# Shaping an antibody to a surface of mixed charge

How does an antibody grip a surface where acids, bases and greasy side chains sit close together? Burying a charge costs it its water, so hydrophobic packing has to be balanced with polar partners. That is the problem posed by this site on an antibiotic biosynthesis monooxygenase from Streptomyces.

Target sequence: MTGDHRVLTLMWEARAPEGRGPDLLEWTRTRATELPDGPSAPLRTELFQAPQDRVLCLTWWRPEDGPDLPELPEPPPELITRAVHRWRFESVEVLAGT

Starting antibody Fv: VH: EVQLVESGGGLVQPGGSLRLSCAASEFTLSKSYVSWVRQAPGKGLEWVSVISRKIFSLYADSVKGRFTISRDNSKNTLYLQMNSLRAEDTGVYYCARWEFRGLRYWGQGTLVTVSS VL: DIQMTQSPSSLSASVGDRVTITCQASQDIESELNWYQQKPGKAPKLLIFDATSLETGVPSRFSASGSGTDFTFTISSLQPEDIATYYCHQDDEWPWTFGQGTRLEIK

The two are predicted to dock like this:
Amino acid sequence: MTGDHRVLTLMWEARAPEGRGPDLLEWTRTRATELPDGPSAPLRTELFQAPQDRVLCLTWWRPEDGPDLPELPEPPPELITRAVHRWRFESVEVLAGT
Amino acid sequence: EVQLVESGGGLVQPGGSLRLSCAASEFTLSKSYVSWVRQAPGKGLEWVSVISRKIFSLYADSVKGRFTISRDNSKNTLYLQMNSLRAEDTGVYYCARWEFRGLRYWGQGTLVTVSS
Amino acid sequence: DIQMTQSPSSLSASVGDRVTITCQASQDIESELNWYQQKPGKAPKLLIFDATSLETGVPSRFSASGSGTDFTFTISSLQPEDIATYYCHQDDEWPWTFGQGTRLEIK
Repeated sequence: MTGDHRVLTLMWEARAPEGRGPDLLEWTRTRATELPDGPSAPLRTELFQAPQDRVLCLTWWRPEDGPDLPELPEPPPELITRAVHRWRFESVEVLAGT
Repeated sequence: EVQLVESGGGLVQPGGSLRLSCAASEFTLSKSYVSWVRQAPGKGLEWVSVISRKIFSLYADSVKGRFTISRDNSKNTLYLQMNSLRAEDTGVYYCARWEFRGLRYWGQGTLVTVSS
Repeated sequence: DIQMTQSPSSLSASVGDRVTITCQASQDIESELNWYQQKPGKAPKLLIFDATSLETGVPSRFSASGSGTDFTFTISSLQPEDIATYYCHQDDEWPWTFGQGTRLEIK
């Protein structure tokens, strides 16, 4: 029973209007600091940026934290050009880096 | 199986009002972007409105100020309040759920006819 | 607003034929393009999402390609049950917009 459960990853991806990517990143950073602290905190939170004003936030969670995992909210409509893309993944394998 | 069921369509005179409902089963409406899409007789599909999970609603320019999208989470039901109806609002109205990419689940539609 | 131009507006083909429908966006929409099938009197059904990805349960004779502004939808061997109107749809930017549709008939 134990050891059969996998780490969960929540994907949150948004795209800002042209030139507003830094504003979206800062907004996202602030919302990420509002995730639970202490024993209820995610295992890891990582923010990414990409060309064309994109921001990605990934959060990793213990299997026992679900099924109702904390999620980042949606940005104000002026900070995004489209629906936020959200998906839930299970970690199936970690491949060692060299 | 996921189902979306629209109701509340009918015949109404220009300038009148109508409220459409979309009842969802086997998923929670407040966890998705949910949209109204309409289709005039013999014509293509037109996006009308979307409601986000919590924060905002957006409207096509042709319906802004006349239509209001809303959701009752206790009834798992989406609404479209349509005021100041015009002949060009005639068509079949679908509710549809956006999930990741694309409008993945659609209701059967409800017909709205705006005619004198 | 992003204009979606679909071609052709209507098409007749025989069972077994390869059918191709194109969709052009007025600006770069990356891969944020979906294809729907609508049979007479029915709601649209999602066939392809993210430009190229086949939705669960959709037969493998359906496929799509493209990115940016030019997109193609293909039925490799037309079947009688494929009689429908087909729509492309961009969800890259609000307002979401659809192509005008392609009505497909069997000869």

Nothing here is measured: every structure and outcome is a prediction. Numbering runs sequentially along each chain.

Initially, the heavy chain meets the target's acidic Glu71 and Glu74, nonpolar Pro77, Ile80 and Ala83, and aromatic His85 and Trp87. Light-chain acids face target Arg15 and Arg82. The starting design is the current lead until a variant beats it.

## Round 1

Do heavy-chain p.Tyr33Lys and p.Phe100Leu leave binding unchanged?

Result: No, predicted binding falls sharply, and no reliable pose emerges. In the current lead, heavy-chain Tyr33 packs against target Glu74 and Ala83 and hydrogen-bonds to Glu74 and the Val84 backbone, while heavy-chain Phe100 rests on target Trp87. Both rings go at once, so either loss could be responsible.

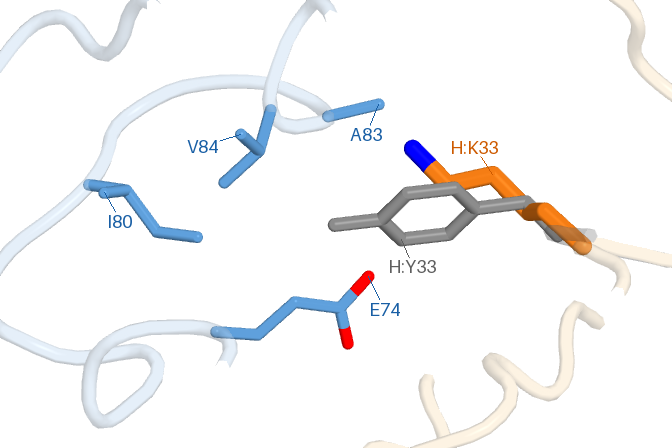
Heavy-chain p.Tyr33Lys overlaid on the earlier pose near target Glu74, Ala83 and Val84, with the old side chain gray, the new orange and the target blue. Throughout, dashed lines are the polar contacts of just the one model drawn; a bond that most other predictions lack is treated as absent in the text.

## Round 2

Are heavy-chain p.Ile55Arg and p.Phe56Ile a downgrade from the current lead?

Result: Yes, a predicted downgrade, with no trustworthy pose. Heavy-chain Ile55 only grazes target Glu74, but its neighbour Phe56 covers target Pro77 and Ile80. Isoleucine may be too small to replace that flat ring.

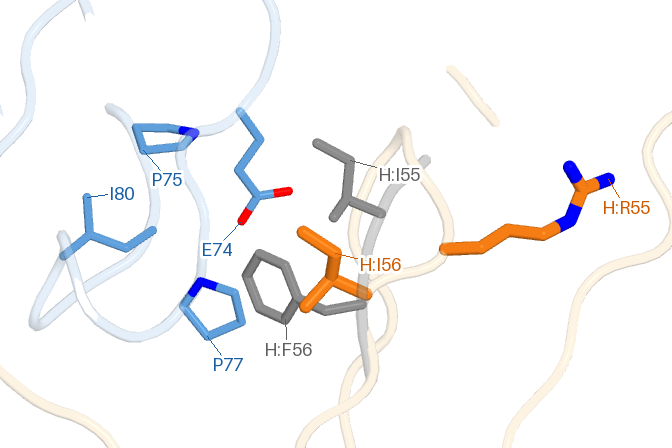
Heavy-chain p.Ile55Arg and p.Phe56Ile near target Glu74, Pro77 and Ile80.

## Round 3

Are heavy-chain p.Ser52Phe and p.Arg53Leu likely to strengthen binding?

Result: No, they are predicted to weaken it, and the pose is uncertain. Leucine cannot reproduce the salt bridge from heavy-chain Arg53 to target Glu71. Phenylalanine may also crowd target Glu74, which the serine just brushes.

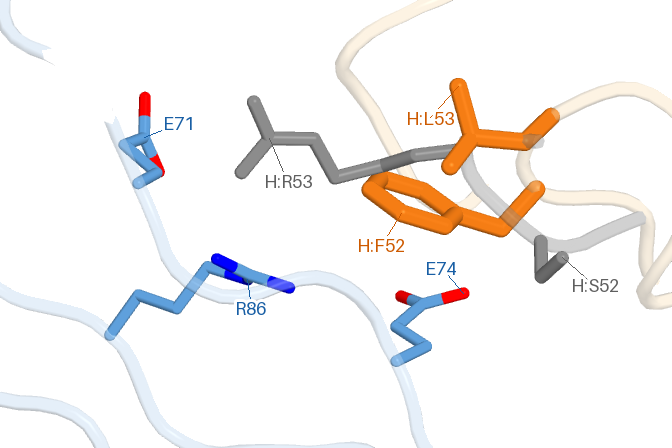
Heavy-chain p.Ser52Phe and p.Arg53Leu overlaid on the earlier pose near target Glu71, Glu74 and Arg86.

## Round 4

Do heavy-chain p.Trp98Asn and light-chain p.Glu93Tyr leave binding unchanged?

Result: No, computed binding drops, without a dependable pose. Heavy-chain Trp98 lies against target Ala83 and His85, whereas light-chain Glu93 hardly reaches the target. Losing the broad indole ring is the likelier cause.

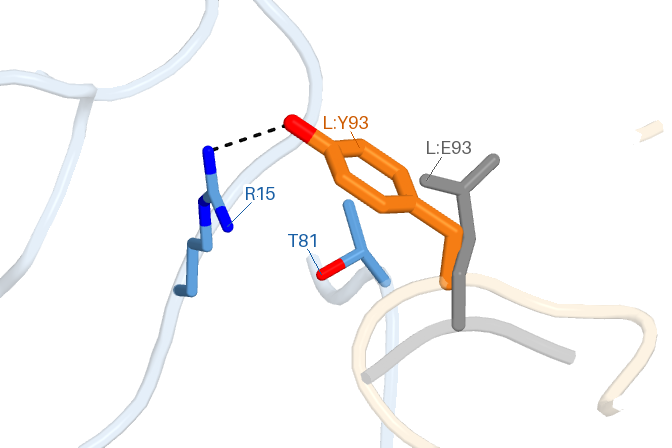
Light-chain p.Glu93Tyr near target Arg15 and Thr81.

## Round 5

Should heavy-chain p.Ser52Ala count as a downgrade?

Result: No, it is a predicted upgrade and becomes the current lead. The serine skims target Glu74, and the alanine makes no lasting contact. Nearby, though, heavy-chain Arg53 gains a salt bridge to Glu74 and heavy-chain Phe56 packs against it. Removing the hydroxyl may let these neighbours settle closer.

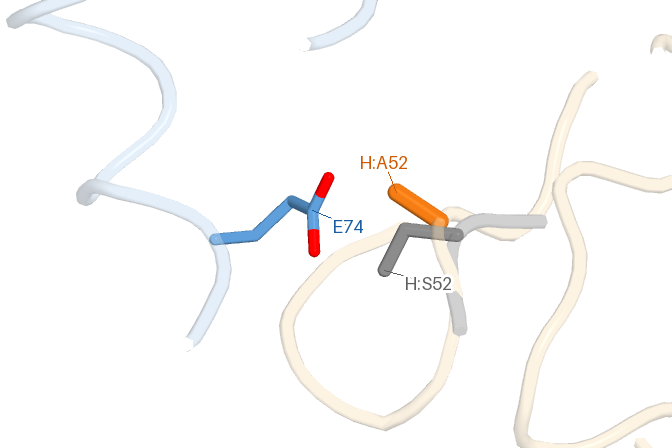
Heavy-chain p.Ser52Ala beside target Glu74.

## Round 6

Are heavy-chain p.Phe56Lys and light-chain p.Glu32Phe likely to strengthen binding?

Result: No, modelled binding is far weaker, and no convincing pose forms. Light-chain Glu32 has only marginal contacts in the current lead, while heavy-chain Phe56 spans target Glu74, Pro77 and Ile80. A charged lysine probably suits that largely nonpolar patch poorly.

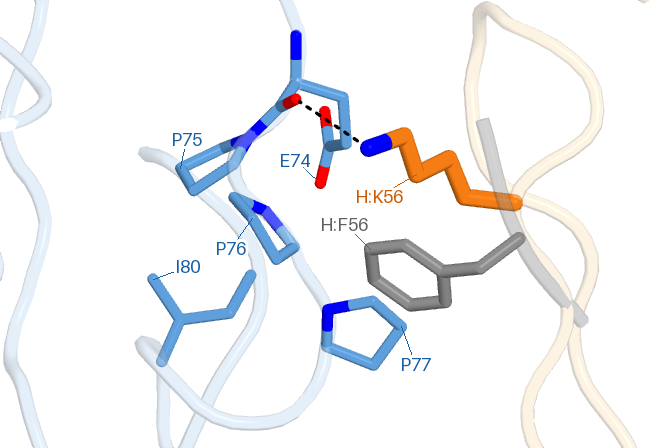
Heavy-chain p.Phe56Lys near target Glu74, Pro77 and Ile80.

## Round 7

Do heavy-chain p.Phe100Asn and light-chain p.Glu32Phe leave binding unchanged?

Result: No, predicted binding rises, and both are carried forward. Heavy-chain Asn100, in CDR-H3, keeps the packing on target Trp87, adds packing and a hydrogen bond at His85, and bonds to the Arg86 backbone. An amide is a natural partner for exposed strand backbone.

Light-chain Phe32 packs against target Arg82 and His85, which the glutamate scarcely touches, although light-chain Glu30 loses its bridge to Arg82. Either mutation could supply the gain.

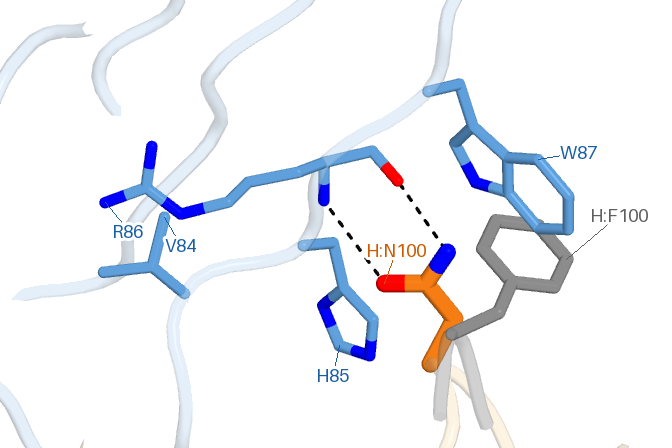
Heavy-chain p.Phe100Asn beside target His85, Arg86 and Trp87.

## Round 8

Are heavy-chain p.Ser57Thr and light-chain p.Asp92Asn a step down?

Result: No, a predicted step up, giving a new current lead. Light-chain position 92 trades salt bridges with target Arg15 and Arg82 for hydrogen bonds, and light-chain Glu30 regains Arg82. A neutral amide may ease crowding among the light-chain acids.

Heavy-chain Thr57 brushes target Pro77, while heavy-chain Leu58 now packs on Pro77 and heavy-chain Ala52 on target Glu74. The credit cannot be divided between the mutations.

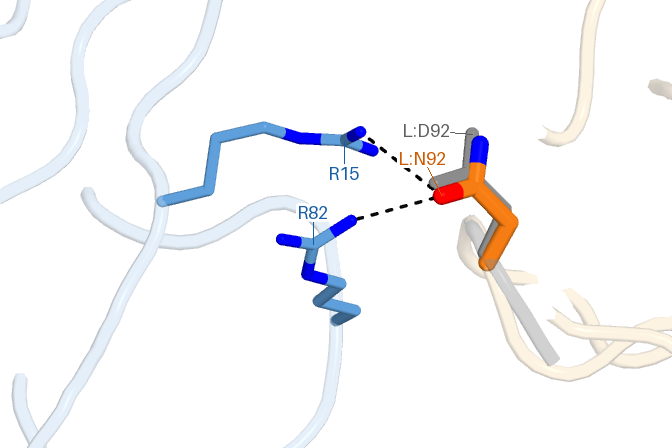
Light-chain p.Asp92Asn with target Arg15 and Arg82.

## Round 9

Are light-chain p.Thr52Ser and p.Glu93Tyr likely to strengthen binding?

Result: No, the pair is predicted to be neutral and is not kept. Light-chain position 52 stays clear of the target. The new tyrosine packs on target Arg15, perhaps offsetting two lost contacts: heavy-chain Leu58 with target Pro77, and light-chain Glu30 with target Arg82.

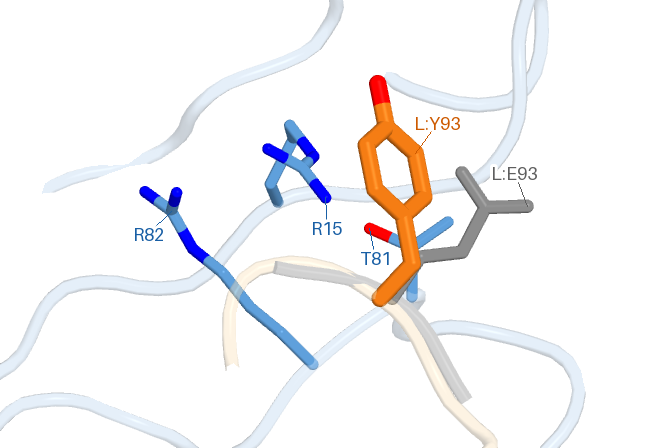
Light-chain p.Glu93Tyr near target Arg15, Thr81 and Arg82.

## Round 10

Do heavy-chain p.Lys31Arg and p.Tyr33Pro leave binding unchanged?

Result: No, computed binding drops steeply. The arginine keeps the lysine's bridge to target Asp68 and adds Glu71, but approaches the like charge of Arg88. The proline merely grazes target Ala83 and loses both of the tyrosine's hydrogen bonds, probably the greater harm.

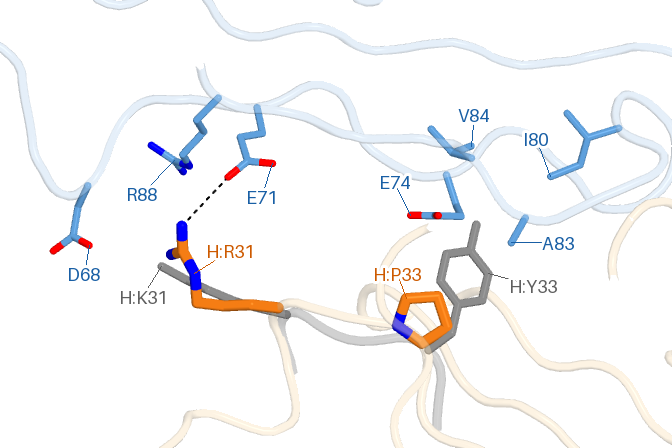
Heavy-chain p.Lys31Arg and p.Tyr33Pro near target Asp68, Glu71, Glu74, Ala83 and Arg88.

## Round 11

Is heavy-chain p.Tyr33His a downgrade from the current lead?

Result: Yes, a large predicted downgrade, with no reliable pose. This mutation isolates position 33. Histidine is aromatic and polar, but probably too short to link target Glu74 and the Val84 backbone as tyrosine does.

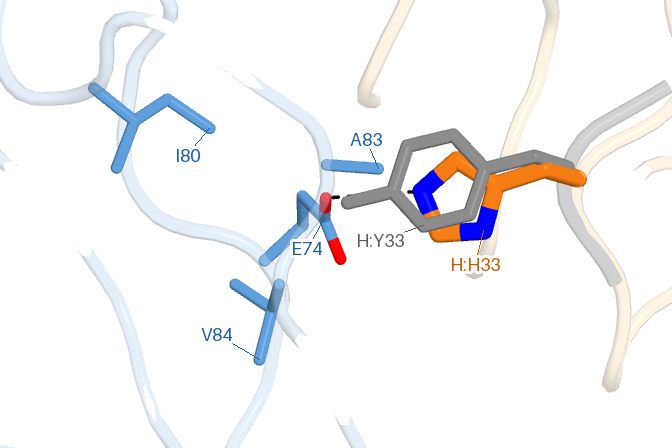
Heavy-chain p.Tyr33His near target Glu74, Ala83 and Val84.

## Round 12

Are heavy-chain p.Leu58Gln and light-chain p.Asn92Ser likely to strengthen binding?

Result: No, they are expected to weaken it greatly. The polar glutamine gives up the leucine's packing on target Pro77. The shorter serine loses the hydrogen bonds to target Arg15 and Arg82, and light-chain Glu30 lets go of Arg15. Both mutations may contribute.

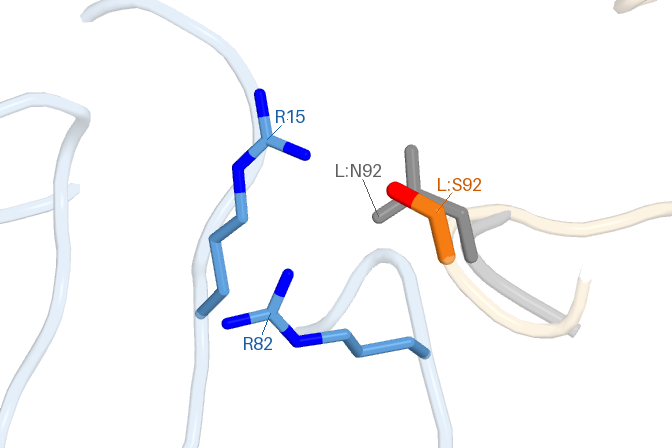
Light-chain p.Asn92Ser near target Arg15 and Arg82.

## Round 13

Does light-chain p.Glu30Gly leave binding unchanged?

Result: No, predicted binding goes down. Glycine removes salt bridges to target Arg15 and Arg82, and light-chain Phe32 and Asn92 also lose their hold on Arg82. The glutamate seems to position that arginine for its neighbours.

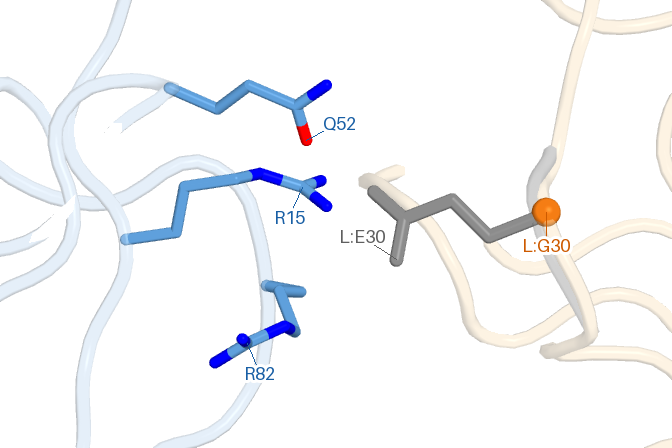
Light-chain p.Glu30Gly near target Arg15, Gln52 and Arg82.

## Round 14

Should heavy-chain p.Ile55Arg with light-chain p.Glu93Tyr count as a downgrade?

Result: No, it is a lateral move in the prediction, so the current lead stays. Heavy-chain position 55 makes no stable contact either way, and the tyrosine again lies against target Arg15. Heavy-chain Arg53 trades its bridge to target Glu74 for packing on Glu71. This tolerance points to the lost heavy-chain rings as the trouble in rounds 2 and 4.

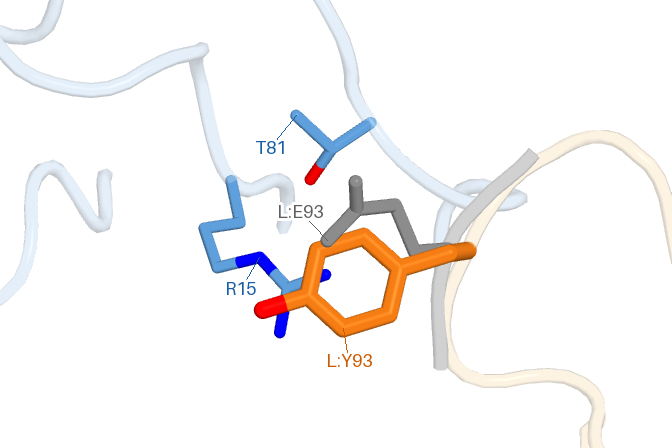
Light-chain p.Glu93Tyr beside target Arg15 and Thr81.

## Round 15

Are heavy-chain p.Glu99Gln and light-chain p.Thr52Ser likely to strengthen binding?

Result: No, the modelled effect is neutral, and neither is kept. Neither position engages the target before or after these conservative changes.

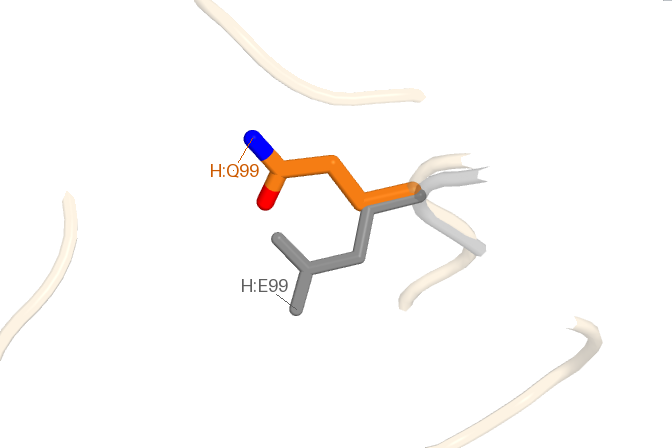
Heavy-chain p.Glu99Gln, with no target residue close enough to draw.

## Round 16

Do heavy-chain p.Tyr33Leu and p.Thr57Val leave binding unchanged?

Result: No, predicted binding falls a long way. The valine skims target Pro77 just as the threonine does. The leucine, lacking a hydroxyl, loses the hydrogen bonds and only brushes target Ala83, while three light-chain contacts with target Arg82 vanish. Hydrophobic bulk apparently cannot replace this tyrosine.

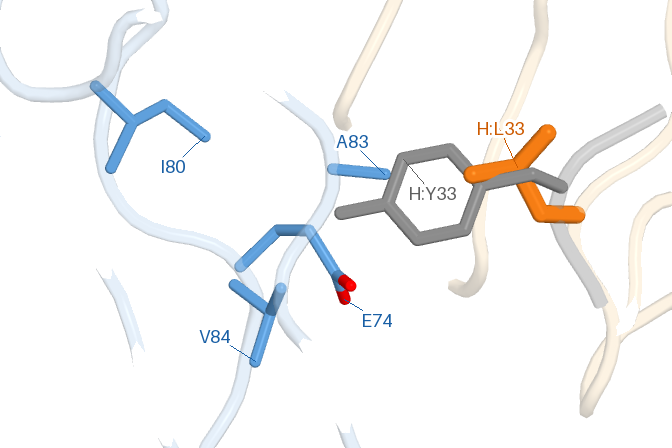
Heavy-chain p.Tyr33Leu near target Glu74, Ala83 and Val84.

## Round 17

Are heavy-chain p.Glu99Gln and light-chain p.Glu93Tyr a downgrade?

Result: No, they are predicted to be about level with the current lead, which stands. The glutamine stays off the target. The tyrosine packs on target Arg15 and Thr81, and the contacts do not explain why this brings no gain.

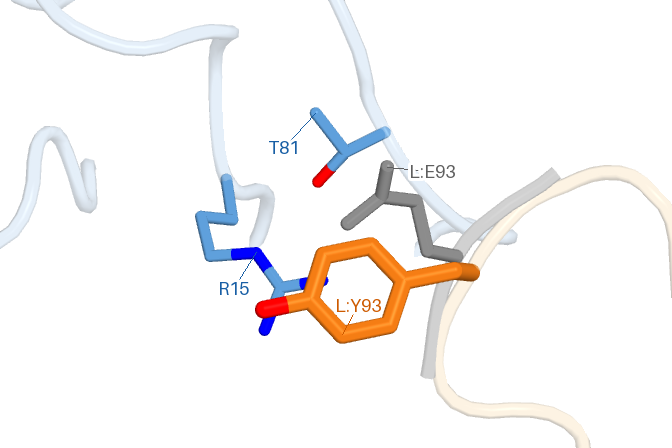
Light-chain p.Glu93Tyr against target Arg15 and Thr81.

## What this target wants

The best design comes from round 8, carrying heavy-chain p.Ser52Ala, p.Ser57Thr and p.Phe100Asn with light-chain p.Glu32Phe and p.Asp92Asn. It is predicted to bind far better than the start, with moderate confidence in the modelled interface.

Final sequence: VH: EVQLVESGGGLVQPGGSLRLSCAASEFTLSKSYVSWVRQAPGKGLEWVSVIARKIFTLYADSVKGRFTISRDNSKNTLYLQMNSLRAEDTGVYYCARWENRGLRYWGQGTLVTVSS VL: DIQMTQSPSSLSASVGDRVTITCQASQDIESFLNWYQQKPGKAPKLLIFDATSLETGVPSRFSASGSGTDFTFTISSLQPEDIATYYCHQDNEWPWTFGQGTRLEIK

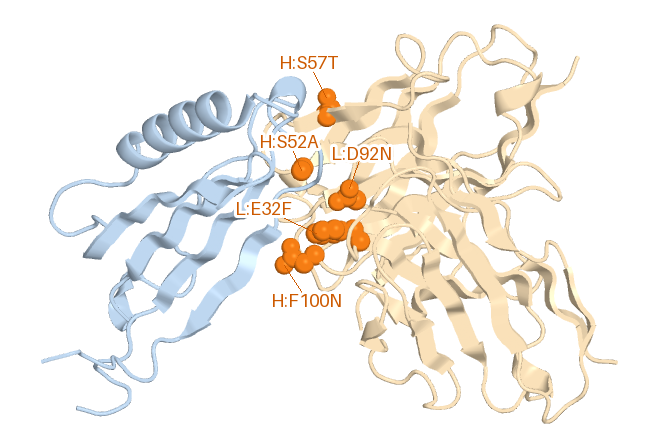
The final complex, with the target pale blue, the antibody pale orange and the mutated side chains as orange spheres.

On the heavy chain, the predictions favor tyrosine at 33 between target Glu74 and Val84, a small nonpolar residue at 52, and arginine at 53 facing the target's glutamates. They also favor Phe56 and Leu58 over target Pro77, Trp98 against target Ala83 and His85, and an amide at 100 along the target strand, though these preferences come from paired mutations.

On the light chain, they favor a mixed set of partners for the target's arginines: an acid at 30, a ring at 32 and an amide at 92. Light-chain Trp94 packs against target Thr81 to Ala83 but is untested.

Heavy-chain 55 and 99 and light-chain 52 and 93 tolerate the changes tried, without evident benefit. The predictions argue against replacing heavy-chain Tyr33, removing the rings at heavy-chain 56 and 98, or stripping the light chain of Glu30 or its hydrogen bonds at 92.